The starting design is a nanobody (VHH) directed at a bacterial transcriptional regulator of the XRE family. Residues are numbered sequentially along each chain, not by an antibody scheme.

Target sequence: MKLYGYRGKSNISGLRIRQARVKRKFSQEDLAKKLQLIGLDITQKTISNIENGNRIVPDYELQFYAKVLQVGILWLLGMTDDKS

Starting design: QVQLVESGGGPVEAGGSLRLSCAASGRTFSILFMAWFRQAPGKEREFLSVLNVGTGYASIADSVKGRFTMSRDPAKITVYLQMNGLKPEDTAVYYCAAMNNYESVVDLDPKHVDDWGQGTQVTVSS

Modelled complex:
């Protein structure tokens, strides 16, 4: 039973987080270090779980991913094809 | 406007240590990150380390990891670069940098630095 799942996943943004990270040529460890630098204490292992849909992404984390990956929050959520 | 003043450079023998300081003054409330770069003769400016002024988290370039450490004075906008095991290849002008936004630390590109110090010379003799 999934208490907080959506269509069998714990998040909806992980796929686009991975897509944006790969496009910028960041490893998961690179992304984790950049997030820690700007104030989100997160590990490479957690990034992997997010990208695979296995970890919830709280709303306050989205702003950090958007900043480091230089994409819009609406794009991360799949609400637009415009990465702005 | 921010002013950055480096100190602590100078000549040193190979294997020695130096501690560089950078004090920020002026409109320092806008500073989010402080960093160290260096520029050897005939080369491009090289990133060394960056520190989040608010959290104290520091990241250091692989090329100097284990020898150089960045830290801060939490009471004021002052950062330090501790350099141990110095080699002749470390001879360069060392620059302090301040950055006012998160975009500046995504690529660690000198073009995205908001304020630079004038630099301090480090010369490592063999």

The nanobody sits against a largely helical surface around target Leu37 and Ile38. Binder Phe33 (CDR1) covers both, while Val50, Asn52 and Tyr57 (CDR2) and Val105 (CDR3) gather around Leu37. Asn52 also hydrogen-bonds to that leucine's backbone, and Tyr57 extends to target Gln36.

Elsewhere in CDR3, Tyr102 lies against target Ile38 and Lys67, Val106 touches target Phe26 and forms a backbone hydrogen bond with target Lys34, and Asp107 makes a salt bridge with target Arg24. Framework Lys65 is near the like-charged target Lys33. All structures, and all gains, losses and ties in binding, are computed rather than measured.

## Round 1

With F33M and L51F, predicted binding comes out far weaker than for the running best, here the starting design. Binder Phe33 covers target Leu37 and Ile38, whereas binder Leu51 only grazes Leu37. The variant has no reliable docked position. Exchanging a rigid ring for flexible methionine may loosen the hydrophobic contact, but the two edits cannot be separated.

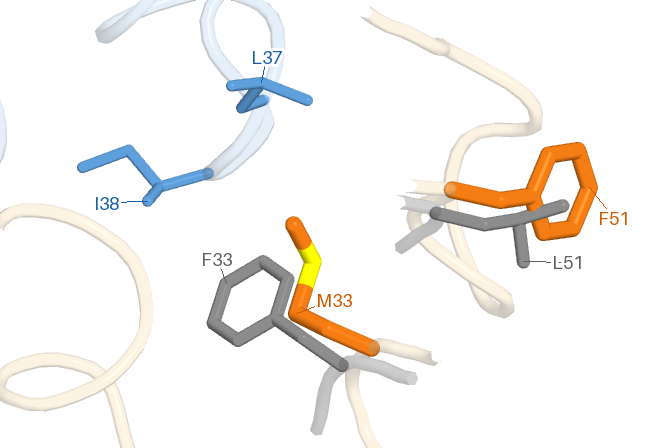
F33M and L51F beside target Leu37 and Ile38, with old side chains gray, new ones orange and target residues blue. These views use one predicted model apiece and draw its polar contacts as dashes; some don't hold up in repeat predictions, and the text doesn't count them.

## Round 2

In the Y57K variant, the modelled interaction is greatly weakened. The binder's tyrosine rests on target Gln36 and Leu37, and with lysine no convincing complex emerges. A positive charge is probably ill suited to a position beside a leucine and near target Lys33.

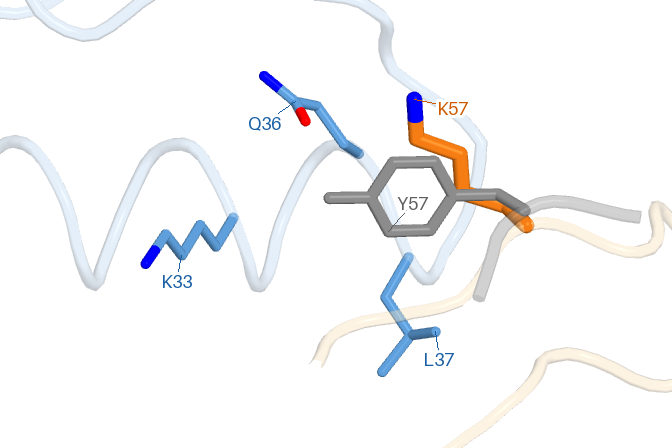
Y57K near target Lys33, Gln36 and Leu37.

## Round 3

As a result of V106I and L108Y, predicted affinity increases. Binder Ile106 keeps the backbone hydrogen bond to target Lys34 but leans on target Val68 and Gln70 instead of Phe26. Binder Tyr108 brushes target Lys34 and Leu37, where the leucine made no lasting contact.

Binder Val105 also gains a backbone hydrogen bond to Lys34, while the Tyr102 contact with target Ile38 and the Asp107 bridge to target Arg24 disappear. The larger side chains may seat CDR3 more snugly, though neither can be credited alone. Both edits enter the running best.

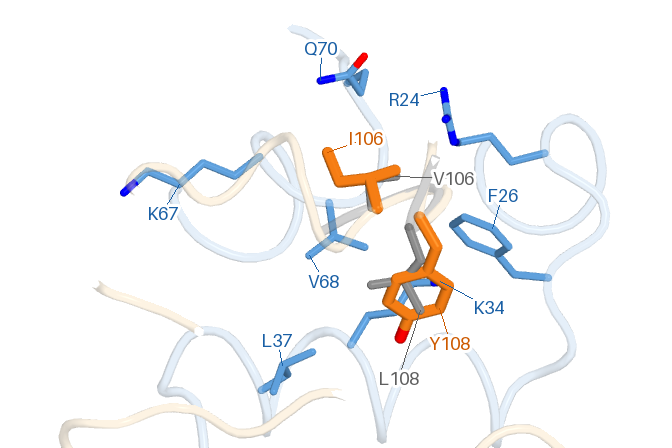
V106I and L108Y among target Arg24, Phe26, Lys34, Leu37, Val68 and Gln70.

## Round 4

The mutant carrying L51Y, Y57F and Y102R shows sharply diminished binding in the prediction. Binder position 51 loses its faint touch on target Leu37, and Phe57 retains the tyrosine's contacts. Binder Arg102 adds target Ile38 to its contact with Lys67, binder Glu103 bridges to Lys67, and binder Phe33 leaves Ile38. These shifts do not readily explain so large a loss, although arginine beside a lysine or extra bulk at position 51 could contribute.

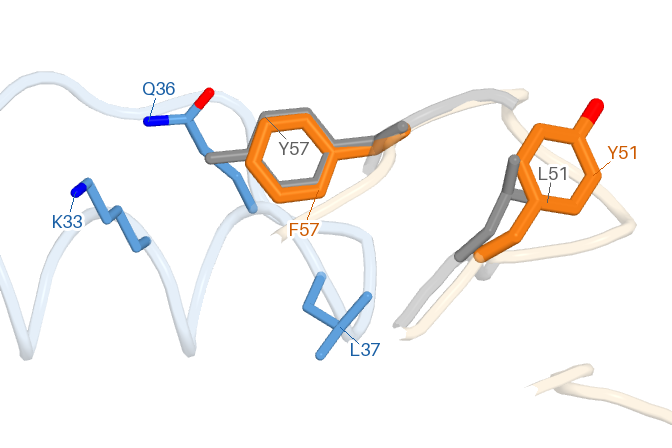
Y57F and L51Y near target Lys33, Gln36 and Leu37.

## Round 5

Combining Y57V and Y102T yields a binder expected to grip the target about as firmly as the running best. Its Val57 still meets target Gln36 and Leu37, suggesting that a small nonpolar side chain can stand in for the ring. Its Thr102 hydrogen-bonds to target Lys67 and touches Ile38, which binder Phe33 gives up. The edits are not kept.

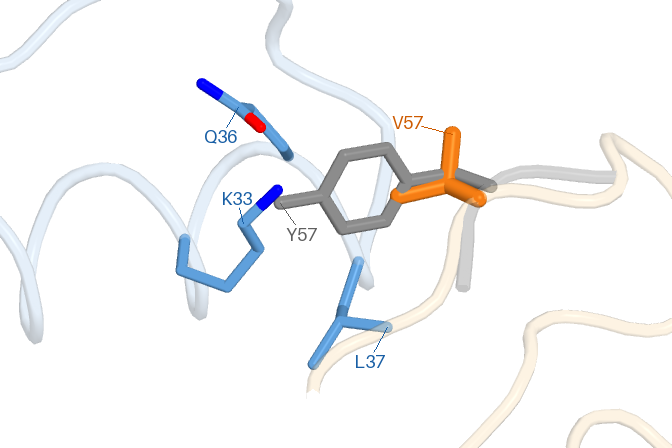
Y57V beside target Lys33, Gln36 and Leu37.

## Round 6

Computed against the running best, S59G with Y102P is negative for binding. Glycine removes binder Ser59's marginal contact with target Lys33, while Pro102 touches target Lys67 as the tyrosine does. With so little change in contacts, the cost may lie in loop shape, since glycine frees the backbone and proline restricts it.

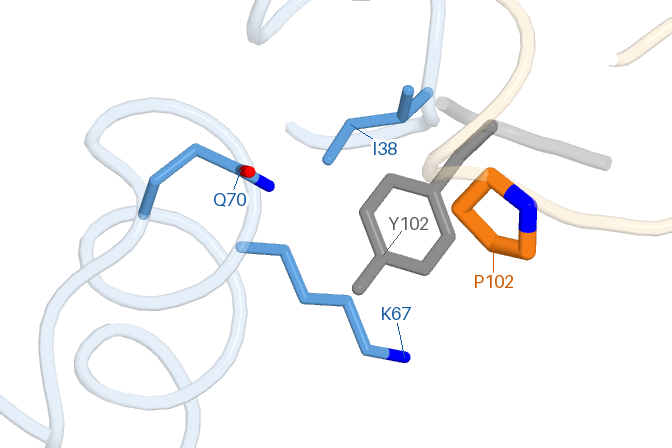
Y102P near target Ile38, Lys67 and Gln70.

## Round 7

With V50Y, predicted binding comes out much weaker than for the running best. Binder Val50 sits directly against target Leu37, and the tyrosine variant cannot be placed with confidence. The space probably suits a compact nonpolar side chain and cannot accommodate a large ring.

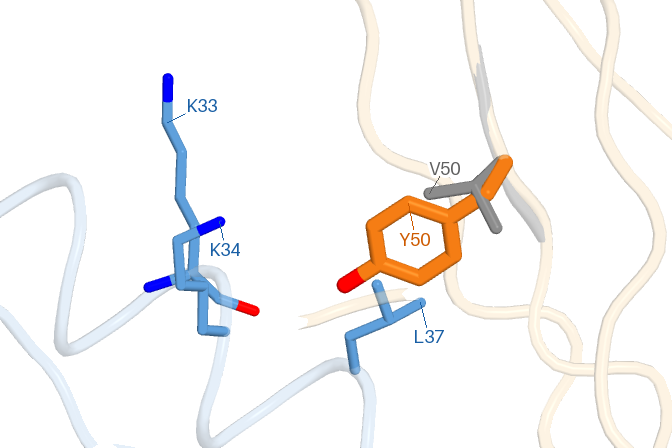
V50Y laid onto the earlier design's pose, with target Lys33, Lys34 and Leu37.

## Round 8

In the variant with V50K and N52L, the computed interaction is severely weakened, and no dependable binding mode remains. Lysine would bring a charge to the binder's nonpolar contact with target Leu37. Leucine lacks the amide with which binder Asn52 hydrogen-bonds to the Leu37 backbone. Either change could be responsible.

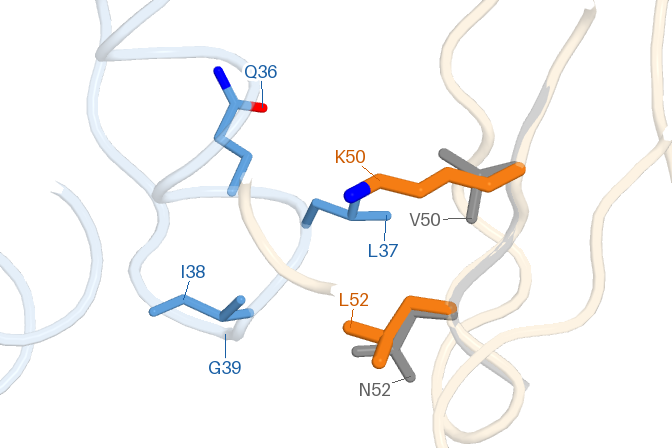
V50K and N52L laid onto the earlier design's pose, with target Gln36, Leu37, Ile38 and Gly39.

## Round 9

As a result of Y102G and V105I, expected affinity decreases. Binder Ile105 keeps its backbone hydrogen bond to target Lys34 and broadens its packing from Leu37 to Lys34 and Ile38. Binder Gly102, however, loses contact with target Lys67. That loss or a looser loop may outweigh the added packing, though the isoleucine could itself crowd the site.

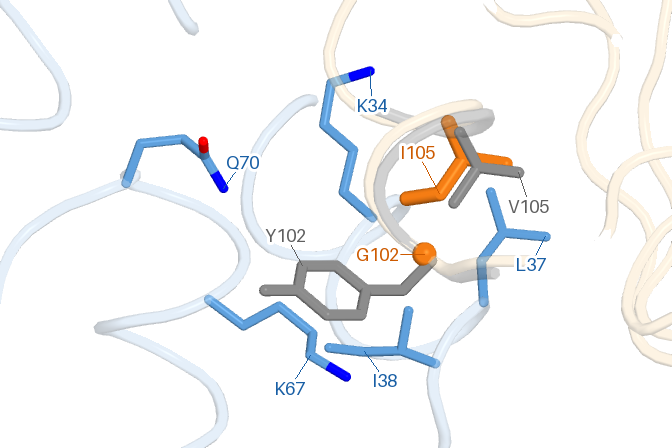
V105I and Y102G near target Lys34, Leu37, Ile38 and Lys67.

## Round 10

For the V50D, L51V and I106H mutant, modelled binding is greatly diminished, with no trustworthy docked structure. Aspartate would put a charge against target Leu37, and histidine a polar ring where binder Ile106 meets target Val68 and Gln70. Both are plausible liabilities, while binder Leu51 has little contact to lose.

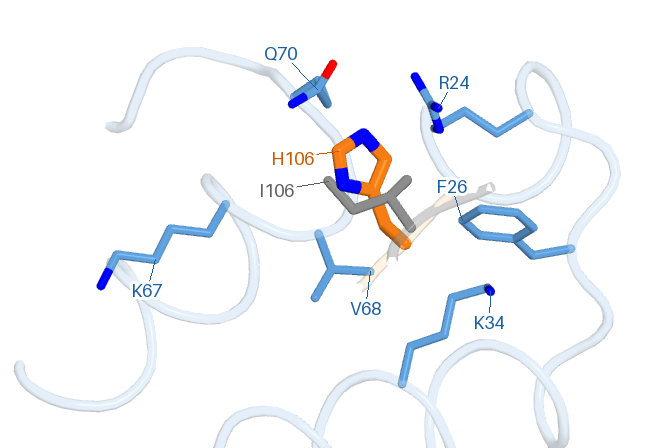
I106H laid onto the earlier design's pose, with target Phe26, Lys34, Val68 and Gln70.

## Round 11

Introducing N52F, Y57R and S59R yields a binder predicted to grip far less firmly than the running best. Its placement is unresolved. Phenylalanine cannot preserve binder Asn52's hydrogen bond to target Leu37, and the two arginines add positive charge near target Lys33. This agrees with the Y57K result without isolating a cause.

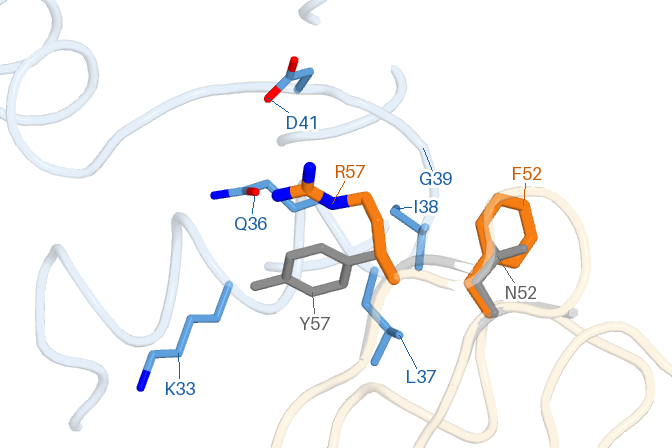
Y57R and N52F laid onto the earlier design's pose, with target Lys33, Gln36, Leu37 and Ile38.

## Round 12

Computed against the running best, Y102E is essentially flat for binding. The binder's glutamate lies against target Lys67, like the tyrosine, but forms no salt bridge. It picks up target Ile38 as binder Phe33 loses that contact, so the changes may cancel. The running best keeps Tyr102.

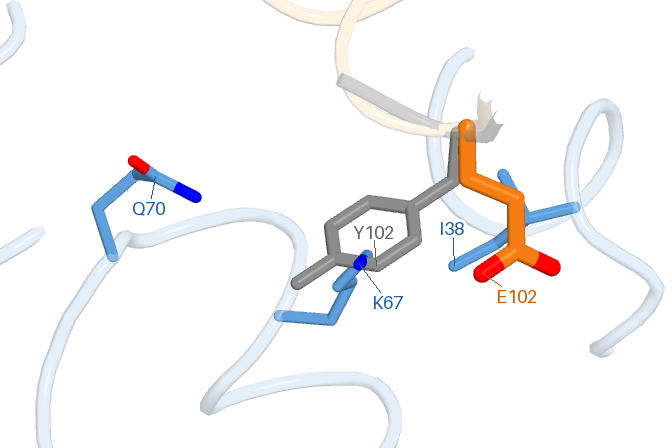
Y102E beside target Ile38, Lys67 and Gln70.

## Round 13

With F33D, Y57R and I106L, predicted binding comes out far below that of the running best, and no credible complex forms. Charged residues replace two binder rings, one covering target Leu37 and Ile38 and the other Gln36 and Leu37. These could account for the loss, so little can be inferred about leucine beside target Val68.

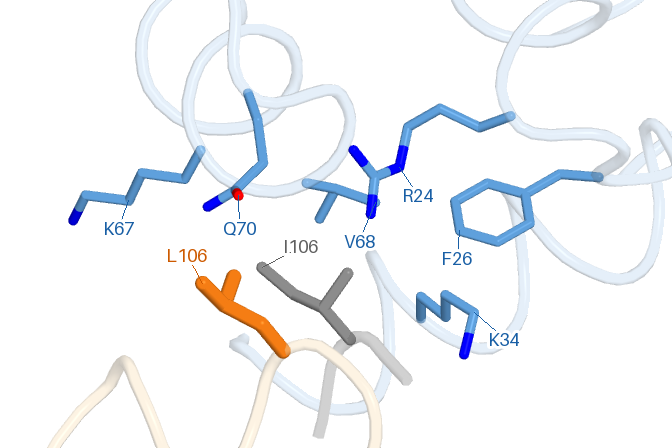
I106L laid onto the earlier design's pose, with target Phe26, Lys34, Val68 and Gln70.

## Round 14

In the variant with L51P, Y102W and I106N, the modelled interaction is drastically weakened and its geometry uncertain. Proline may distort the strand between binder Val50 and Asn52, tryptophan adds bulk beside target Lys67, and asparagine removes a nonpolar partner for target Val68. Their separate effects are unknown.

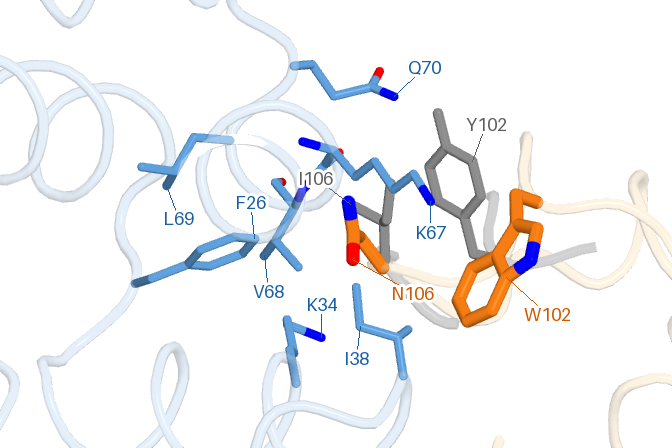
I106N and Y102W laid onto the earlier design's pose, with target Lys34, Ile38, Lys67, Val68 and Gln70.

## Round 15

As a result of Y57F alone, predicted affinity holds roughly level. The binder's ring still rests on target Gln36 and Leu37, so the hydroxyl appears dispensable. The loss in round 4 therefore probably involves L51Y or Y102R. The running best is unchanged.

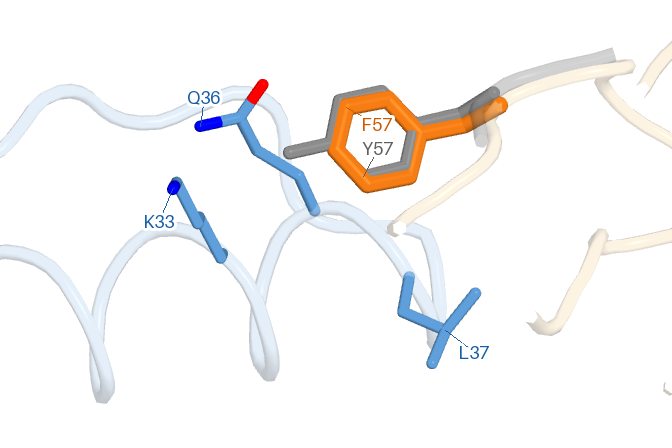
Y57F against target Lys33, Gln36 and Leu37.

## Round 16

The S30G, Y57F and M99F mutant shows enhanced binding in the prediction. Binder Phe57 keeps the same partners, and positions 30 and 99 make no persistent target contact before or after. Yet CDR3 shifts: Tyr102 regains target Ile38 and Asp107 restores its salt bridge to target Arg24. Meanwhile, binder Val105 loses its hydrogen bond to target Lys34, and binder Ile106 leaves target Gln70.

Since Y57F alone is neutral, S30G or M99F may act indirectly by reshaping the loops. All three edits join the running best.

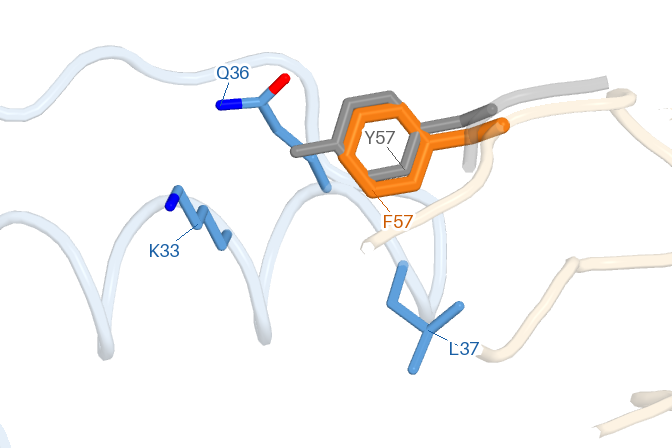
Y57F with target Lys33, Gln36 and Leu37.

## Round 17

Applying Y102E yields a binder expected to grip the target more firmly than the running best. Its glutamate maintains the tyrosine's contact with target Ile38 and adds a salt bridge to target Lys67. The same edit makes no bridge and no gain in round 12, suggesting that the round 16 edits position the loop for charge pairing. This edit is kept.

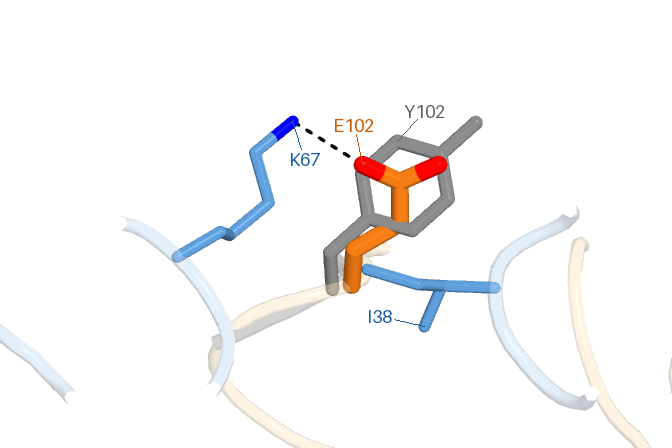
Y102E with target Ile38 and Lys67.

## The final design and the target's preferences

The best design overall carries S30G, Y57F, M99F, Y102E, V106I and L108Y. It is predicted to bind far better than the start, with moderate confidence in the modelled interface.

Final design: QVQLVESGGGPVEAGGSLRLSCAASGRTFGILFMAWFRQAPGKEREFLSVLNVGTGFASIADSVKGRFTMSRDPAKITVYLQMNGLKPEDTAVYYCAAFNNEESVIDYDPKHVDDWGQGTQVTVSS

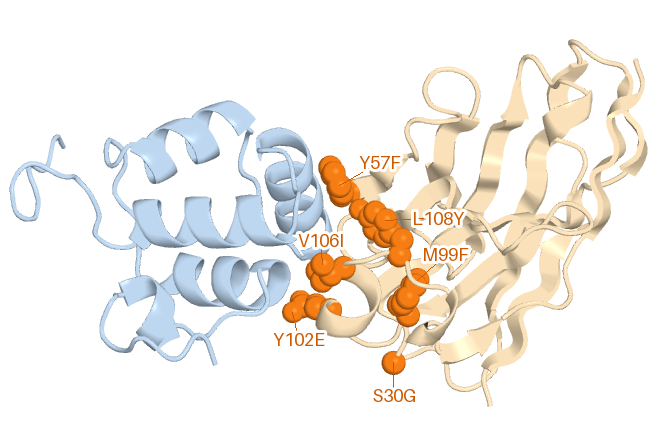
The final complex, with the target pale blue, the binder pale orange and side chains that differ from the start as orange spheres.

The predictions favor a close-fitting, nonpolar surround for target Leu37 and Ile38. On the binder, this means a compact side chain at position 50 and an uncharged, hydrophobic one at 57, where a ring or apparently valine serves. They also support retaining Phe33, Val105 and the hydrogen-bonding Asn52, although these are only altered alongside other edits.

Around this core, the favored binder has Ile106 against target Val68, with its backbone bonded to target Lys34, accompanied by Tyr108. Acidic residues at binder positions 102 and 107 pair with target Lys67 and Arg24, provided the loops bring them within reach. The predictions disfavor bulk or charge at binder position 50, positive charge at 57 and, less certainly, glycine or proline at 102 or polar replacements at 33 and 106.